User: The target is a DUF4240 domain-containing protein from the Terrabacteria group.

Target sequence: MELSTADLWDTIAYEAGRESDLWSAALRPRDEQNREPVFSALGEQRYALGIETIYEGYLLHYGTSRLFAPEDGDAALLLGDYLYAHGLVRIEQAGSVEAVNDLAELIAICAYLRAEDVPGDGAAWAATAATLGRGALDEGRSSLRLDNDPSPLERLARATAGDAHVDAALAAHRVRLR

Starting minibinder: LNLEGMNSKELVAELAKQLQKAFDKLFEIMAAGGEDDPEQPKELLQDILEAQKQIGRKHEKVDDEEKAKKKRNQ

Modelled complex:
């Protein structure tokens, strides 16, 4: 019923390759792929495919993708936006419109942070993954948007998923960003 | 969705615009309670996925045409 971690990566790679020969051509050789989840372990397994799909999109925008090495920046941005859209469809299929909204809000707030060079994207990612669809994120997102303060989101993530798991996700996140 | 004449950078900008429009509409639906029409968010997602597919296919054609032109001009 739930996809294994190996099935998850094959699913992301296969479905992107079906959409375009450019995405097939962008796929790294298997021995060069880094197939390690980052934030999906903080939340419910049913959301893992969607969360890691959207995170691939995030890495194409701002870091180093685990699966793909597109030949230029335009291809990276198009593939990244494809993975955002497809990941949101996967989240709707696995859960609810509230979960979709939470990830759309995450994409939007992280675009703000990256454009304004404001830290805190890891806290936003961790809290969103840990509490997806539960209606817990409004206050923390407001603090980050209005006050550039990620600490309510980080506290939420740690209270929900535990310090060790959040520490591991944030460390893995930091090494993948440009 | 009219993609005629767009180059690669214009296609990138168009997809970003379509995503932003879909997100803005989703946020409006959620602010209004979200319970009146549960199919409207699903329709938004299908629309943006379809737009992405069209833009991606157009980008592939634009990229192929530019490579073919460079080959002929050598």
């Amino acid at each position: 019923m739930e996809l294994s971690t190996a099935d998850l990566w094959d699913t992301i790679a296969y479905e992107a390759g079906r959409e375009s020969d450019l995405w097939s051509a962008a796929l790294r050789p298997r021995d060069e792929q880094n197939r390690e989840p980052v934030f999906s372990a903080l939340g419910e397994q049913r959301y893992a495919l969607g969360i890691e799909t959207i995170y691939e999109g995030y890495l194409l925008h701002y870091g180093t993708s685990r699966l793909f090495a597109p030949e230029d920046g335009d291809a990276a941005l198009l593939l990244g936006d494809y993975l955002y859209a497809h990941g949101l469809v996967r989240i709707e299929q696995a859960g609810s419109v509230e979960a979709v909204n939470d990830l759309a809000e995450l994409i939007a707030i992280c675009a703000y942070l990256r454009a304004e060079d404001v830290p805190g994207d890891g806290a936003a990612w961790a809290a969103t993954a840990a509490t997806l669809g539960r209606g817990a994120l409004d206050e923390g997102r407001s603090s980050l948007r209005l006050d550039n303060d990620p600490s309510p989101l980080e506290r939420l993530a740690r209270a929900t998923a535990g310090d060790a798991h959040v520490d591991a996700a944030l460390a893995a996140h930091r090494v993948r960003l440009r | 969705l009219n993609l005629e004449g767009m180059n690669s950078k214009e296609l990138v900008a168009e997809l970003a615009k379509q995503l932003q429009k879909a997100f803005d509409k989703l946020f409006e639906i959620m602010a209004a309670g979200g319970e009146d029409d549960p199919e409207q968010p699903k329709e938004l997602l299908q629309d943006i996925l379809e737009a992405q597919k069209q833009i991606g296919r157009k980008h592939e054609k634009v990229d192929d045409e530019e490579k073919a032109k460079k080959k002929r001009n050598q």

Expert: Every structure and binding effect here is computed, a structure predictor's judgment of the interface rather than a measurement.

User: What does the swap L11->S do to the binder?

Expert: It is predicted to diminish binding sharply. L11, on the binder's first helix, only grazes target L78, yet with serine the binder cannot be placed reliably. So light a contact hardly explains this; leucine may support the binder's own fold.

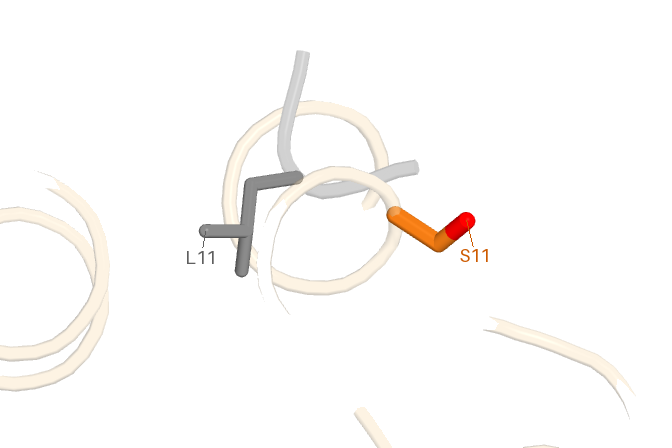
L11->S overlaid on the earlier pose, with the old side chain gray, the new one orange and no target residue (blue elsewhere) near enough to draw. These views use one predicted model apiece and draw its polar contacts as dashes; the description keeps to bonds found in a majority of the models.

User: And M30->I, on the same helix?

Expert: This design underperforms badly in silico, so the start remains the current lead. Methionine lies against target V97, E98 and N101, whereas isoleucine leaves the binding mode uncertain. Its shape may fit poorly here.

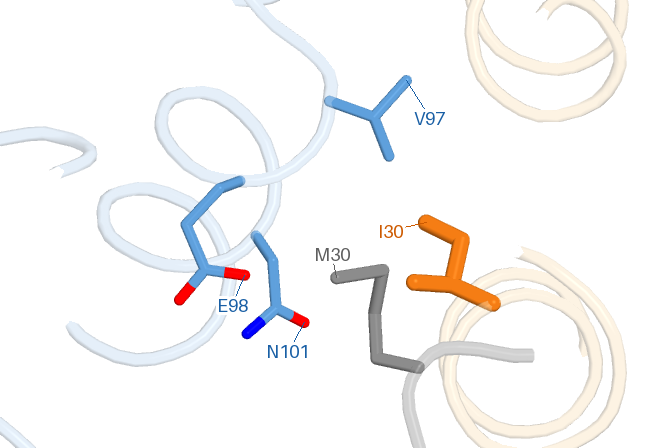
M30->I overlaid on the earlier pose, beside target V97, E98 and N101.

User: What about L19->Q with I48->Y?

Expert: The pair is predicted to boost binding greatly, and this design becomes the current lead. L19 pressed against target D81, while glutamine lightly brushes the target's D81, Y84 and I107. On the second helix, tyrosine rests on target A85, which isoleucine scarcely reached. Binder L15 and Q52 gain contacts as K9 and V12 lose some. Removing a greasy group from beside a charge may help, as may filling space, but neither swap can be credited alone.

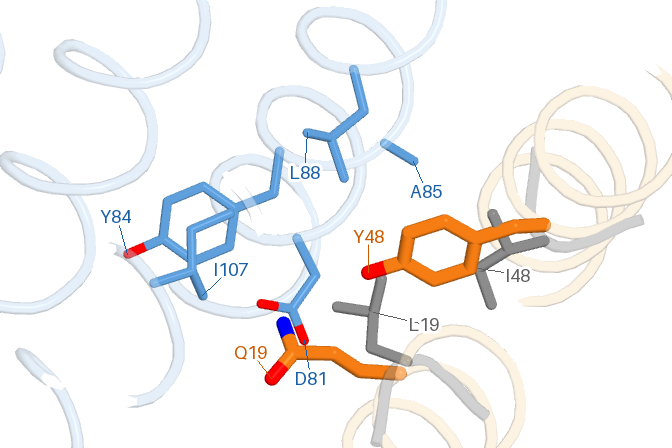
L19->Q and I48->Y with target D81, Y84, A85, L88 and I107.

User: How does F23->Q with K42->F fare?

Expert: It is a far poorer predicted binder. F23 nestled among target L88, A104 and I107, and K42 lay against target E92; afterward, no dependable complex emerges. A polar group in a hydrophobic patch, or a lost positive charge beside an acid, could be responsible.

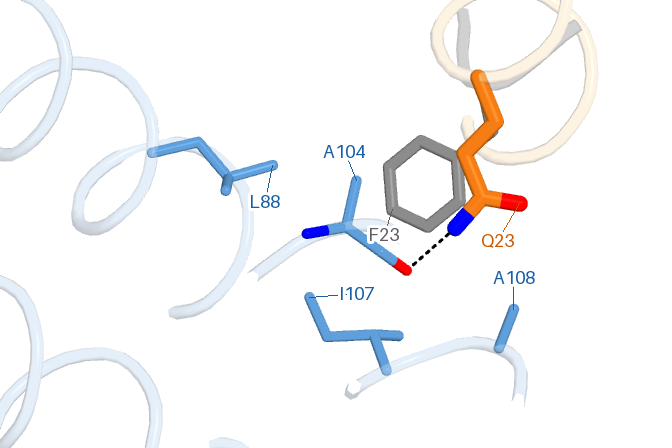
F23->Q with target L88, A104, I107 and A108.

User: What happens with Q46->W?

Expert: Predicted binding is about unchanged. Glutamine, on the second helix, skims target V89 and Q93, and tryptophan settles against V89 without evident benefit.

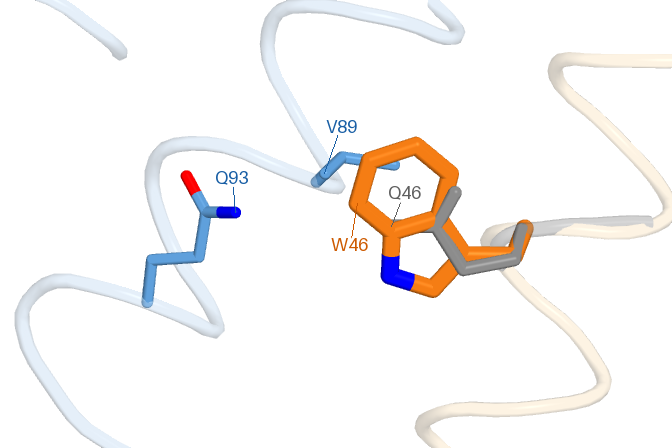
Q46->W with target V89 and Q93.

User: And L15->S, on the first helix?

Expert: This design outperforms the current lead in silico and replaces it. Leucine touched target L77, L78 and D81; serine keeps only D81 and hydrogen-bonds to it. Binder K9 also regains its salt bridge to target D74, and binder V12 its contact with target L77, though binder E60 loses a hydrogen bond to target S20. A small hydroxyl probably suits the aspartate better than a hydrocarbon does.

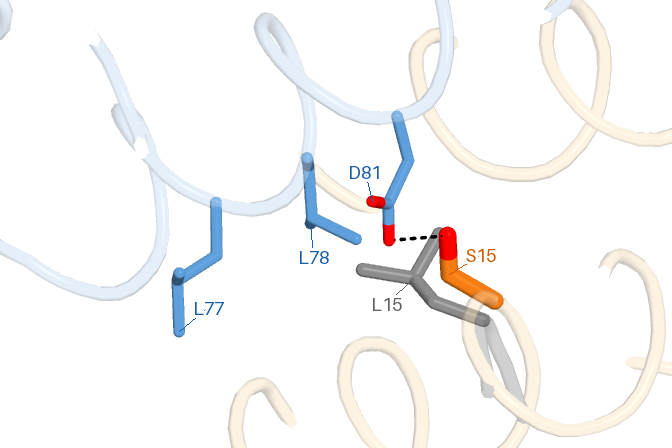
L15->S with target L77, L78 and D81.

User: What about L11->S together with Y48->F?

Expert: They are predicted to diminish binding severely. L11 was marginally in reach of target L78 and Y48 leaned on target A85, but the variant has no trustworthy placement. L11->S did similar damage alone, so it may suffice, leaving the value of tyrosine's hydroxyl unresolved.

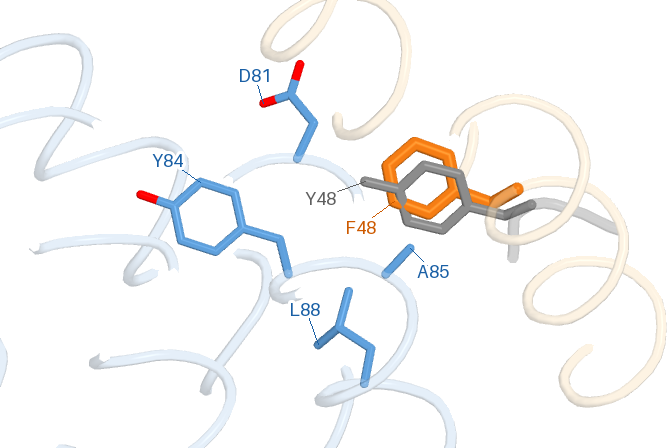
Y48->F with target D81, Y84, A85 and L88.

User: How does M30->T compare?

Expert: It performs about level with the current lead in silico. Threonine retains target N101 but gives up methionine's reach to V97 and E98. Since threonine branches like isoleucine, neither branching nor shortening alone explains the M30->I result; polarity or the intervening swaps may matter.

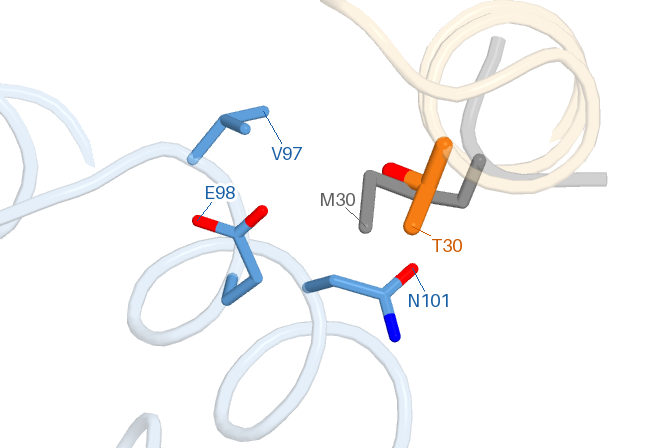
M30->T with target V97, E98 and N101.

User: What do A16->E and G56->A do?

Expert: They leave predicted binding much as it is. On the first helix, either residue 16 only just reaches target D81. On the second, alanine's methyl meets target W23, which glycine merely grazed, while binder H59 loses target L22.

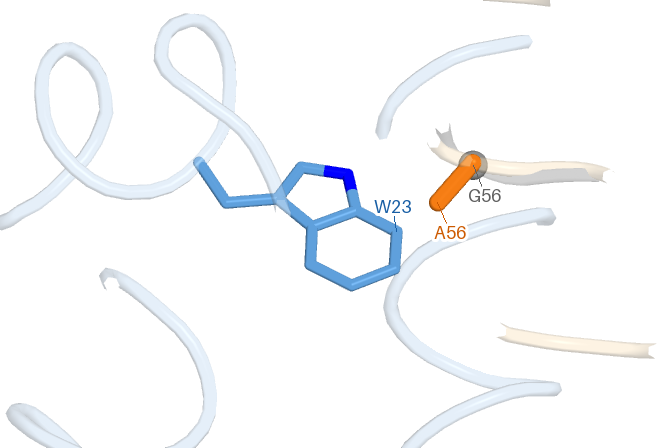
G56->A with target W23.

User: And E60->R?

Expert: The result is a comparable predicted binder. Glutamate sat along target S20, D21 and L22, hydrogen-bonding to D21's backbone despite their like charges. Arginine makes a salt bridge with D21 and keeps L22, but the backbone bond disappears, so the changes may cancel.

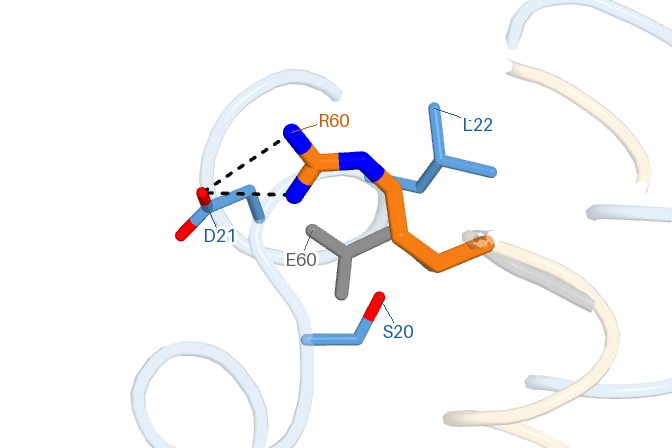
E60->R with target S20, D21 and L22.

User: What about L11->I with K53->I?

Expert: Modelled binding hardly moves. I11 sits more snugly against target L78. I53 still touches target E19 and Y82 but loses lysine's salt bridge to E19. Elsewhere some packing is lost, perhaps offset by new hydrogen bonds from binder R57 and E60 to the target's E19 backbone and S20.

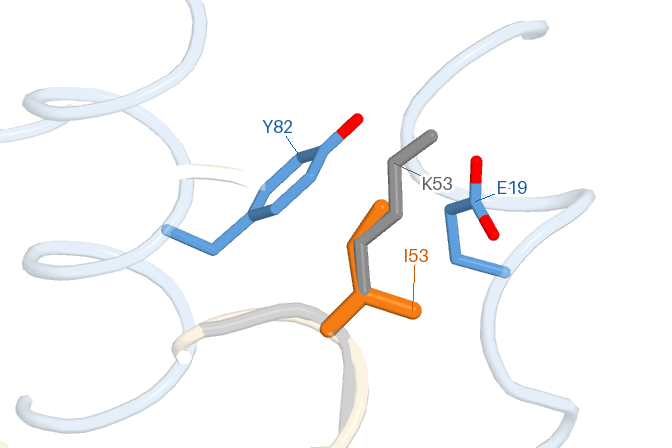
K53->I with target E19 and Y82.

User: What does reversing the charge with K53->E do?

Expert: It makes little difference in silico. Glutamate keeps the contacts with target E19 and Y82, although like charges replace the salt bridge to E19. That bridge appears dispensable.

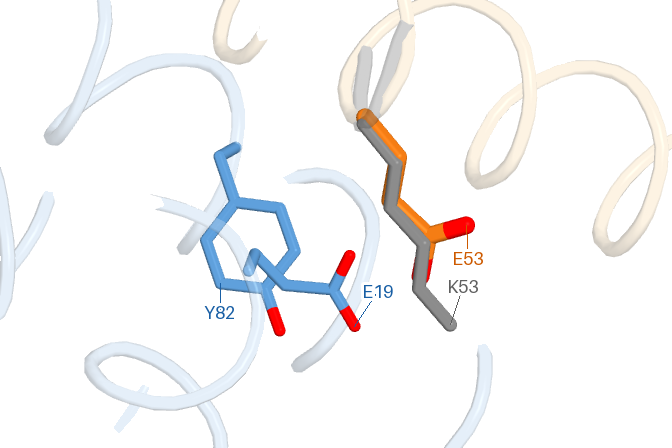
K53->E with target E19 and Y82.

User: How about Y48->L plus Q52->A?

Expert: This design roughly matches the current lead in predicted binding. Leucine covers target A85 as tyrosine did, while alanine keeps target Y82 and drops glutamine's contacts with D81 and A85. Binder position 48 apparently needs no aromatic ring in this setting.

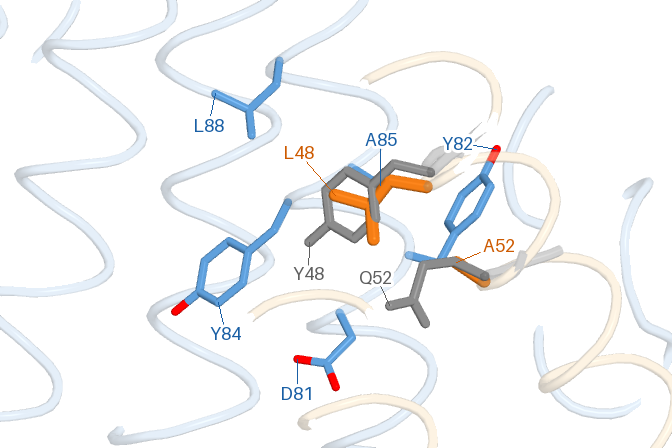
Y48->L and Q52->A with target D81, Y82, Y84, A85 and L88.

User: And L49->R?

Expert: Expected binding stays similar. Both side chains lie across target Y82, A85, H86 and V89, with arginine's long stem plausibly standing in for leucine. It adds a hydrogen bond to H86 but brings its charge near target R90.

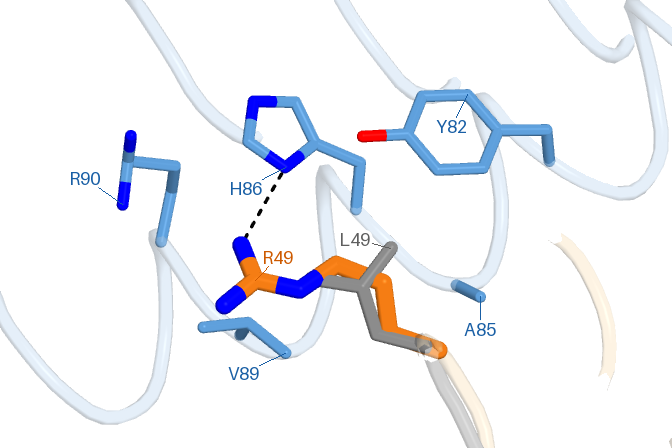
L49->R with target Y82, A85, H86, V89 and R90.

User: What comes of Q52->R with K53->H?

Expert: This is a poorer predicted binder. R52 gains a salt bridge to target D81 but leaves A85. H53 trades the bridge to target E19 for a hydrogen bond and leaves Y82. Binder K9 also loses its bridge to target D74, and binder S15 its close fit against D81. Arginine may crowd that area, though the swaps cannot be separated.

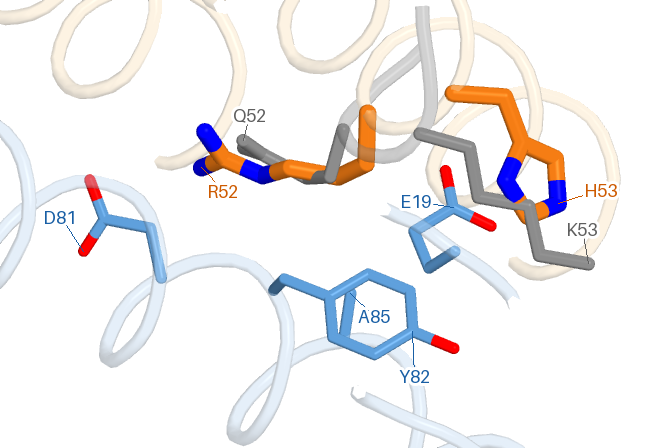
Q52->R and K53->H with target E19, D81, Y82 and A85.

User: What about F27->E, on the first helix?

Expert: Predicted binding holds about steady. Phenylalanine covered target N101, A104 and E105, whereas glutamate finds no lasting partner. Binder L45 picks up target V89, but the contacts do not fully explain the tolerance.

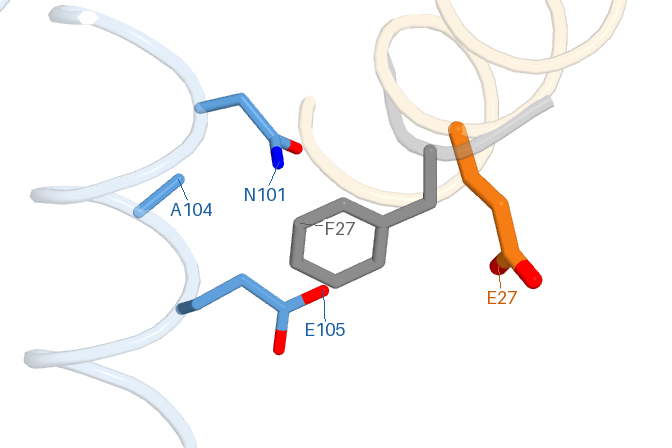
F27->E with target N101, A104 and E105.

User: And L49->F with K67->R?

Expert: In silico it is essentially a tie. Phenylalanine occupies leucine's place against target Y82, A85, H86 and V89, and arginine preserves the salt bridge to target E71. Binder Q52 and I55 lose some packing, but both swaps conserve the local chemistry.

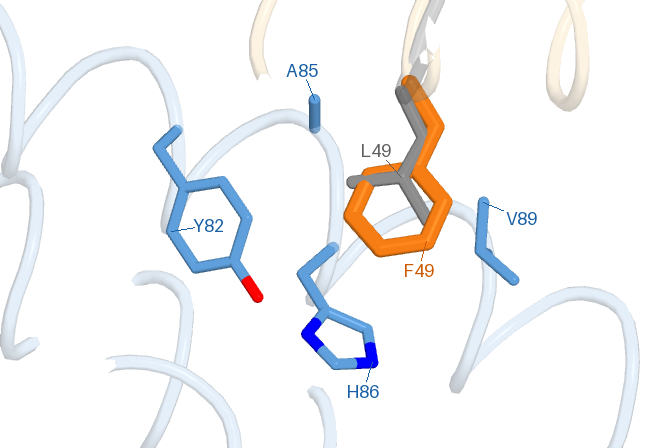
L49->F with target Y82, A85, H86 and V89.

User: Which design ranks highest overall?

Expert: The one carrying L15->S, L19->Q and I48->Y, a far better predicted binder than the start, with a confidently modelled interface.

Its sequence: LNLEGMNSKELVAESAKQQQKAFDKLFEIMAAGGEDDPEQPKELLQDYLEAQKQIGRKHEKVDDEEKAKKKRNQ

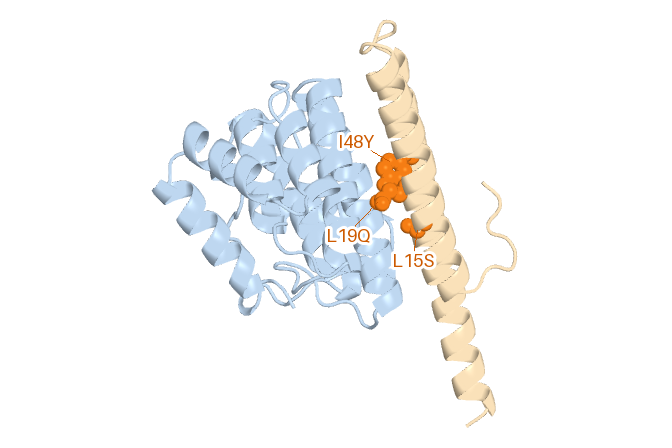
The whole final complex, with the target pale blue, the binder pale orange and the side chains changed by L15->S, L19->Q and I48->Y as orange spheres.

User: What does this target want from a binder?

Expert: The predictions favor two helices combining hydrophobic packing with polar residues around target D81. That means a small hydrogen-bond donor at binder position 15, and glutamine at 19 together with a side chain at 48 that reaches target A85.

Hydrophobic binder residues carry much of the modelled interface: F23 meets target L88, A104 and I107, L45 meets target L88 and V100, and V12 meets target L77 and L78. Binder position 49 accepts leucine, phenylalanine or arginine, suggesting that it mainly needs bulk. Positive charges at binder 9 and 67 pair with target D74 and E71, though their necessity is untested. Binder positions 27, 46, 53 and 60 tolerate quite different chemistry without predicted gain.

In the binder, the predictions favor leucine or isoleucine over serine at 11, and methionine or threonine at 30, where isoleucine is a risk. They also argue against combining F23->Q with K42->F, or Q52->R with K53->H.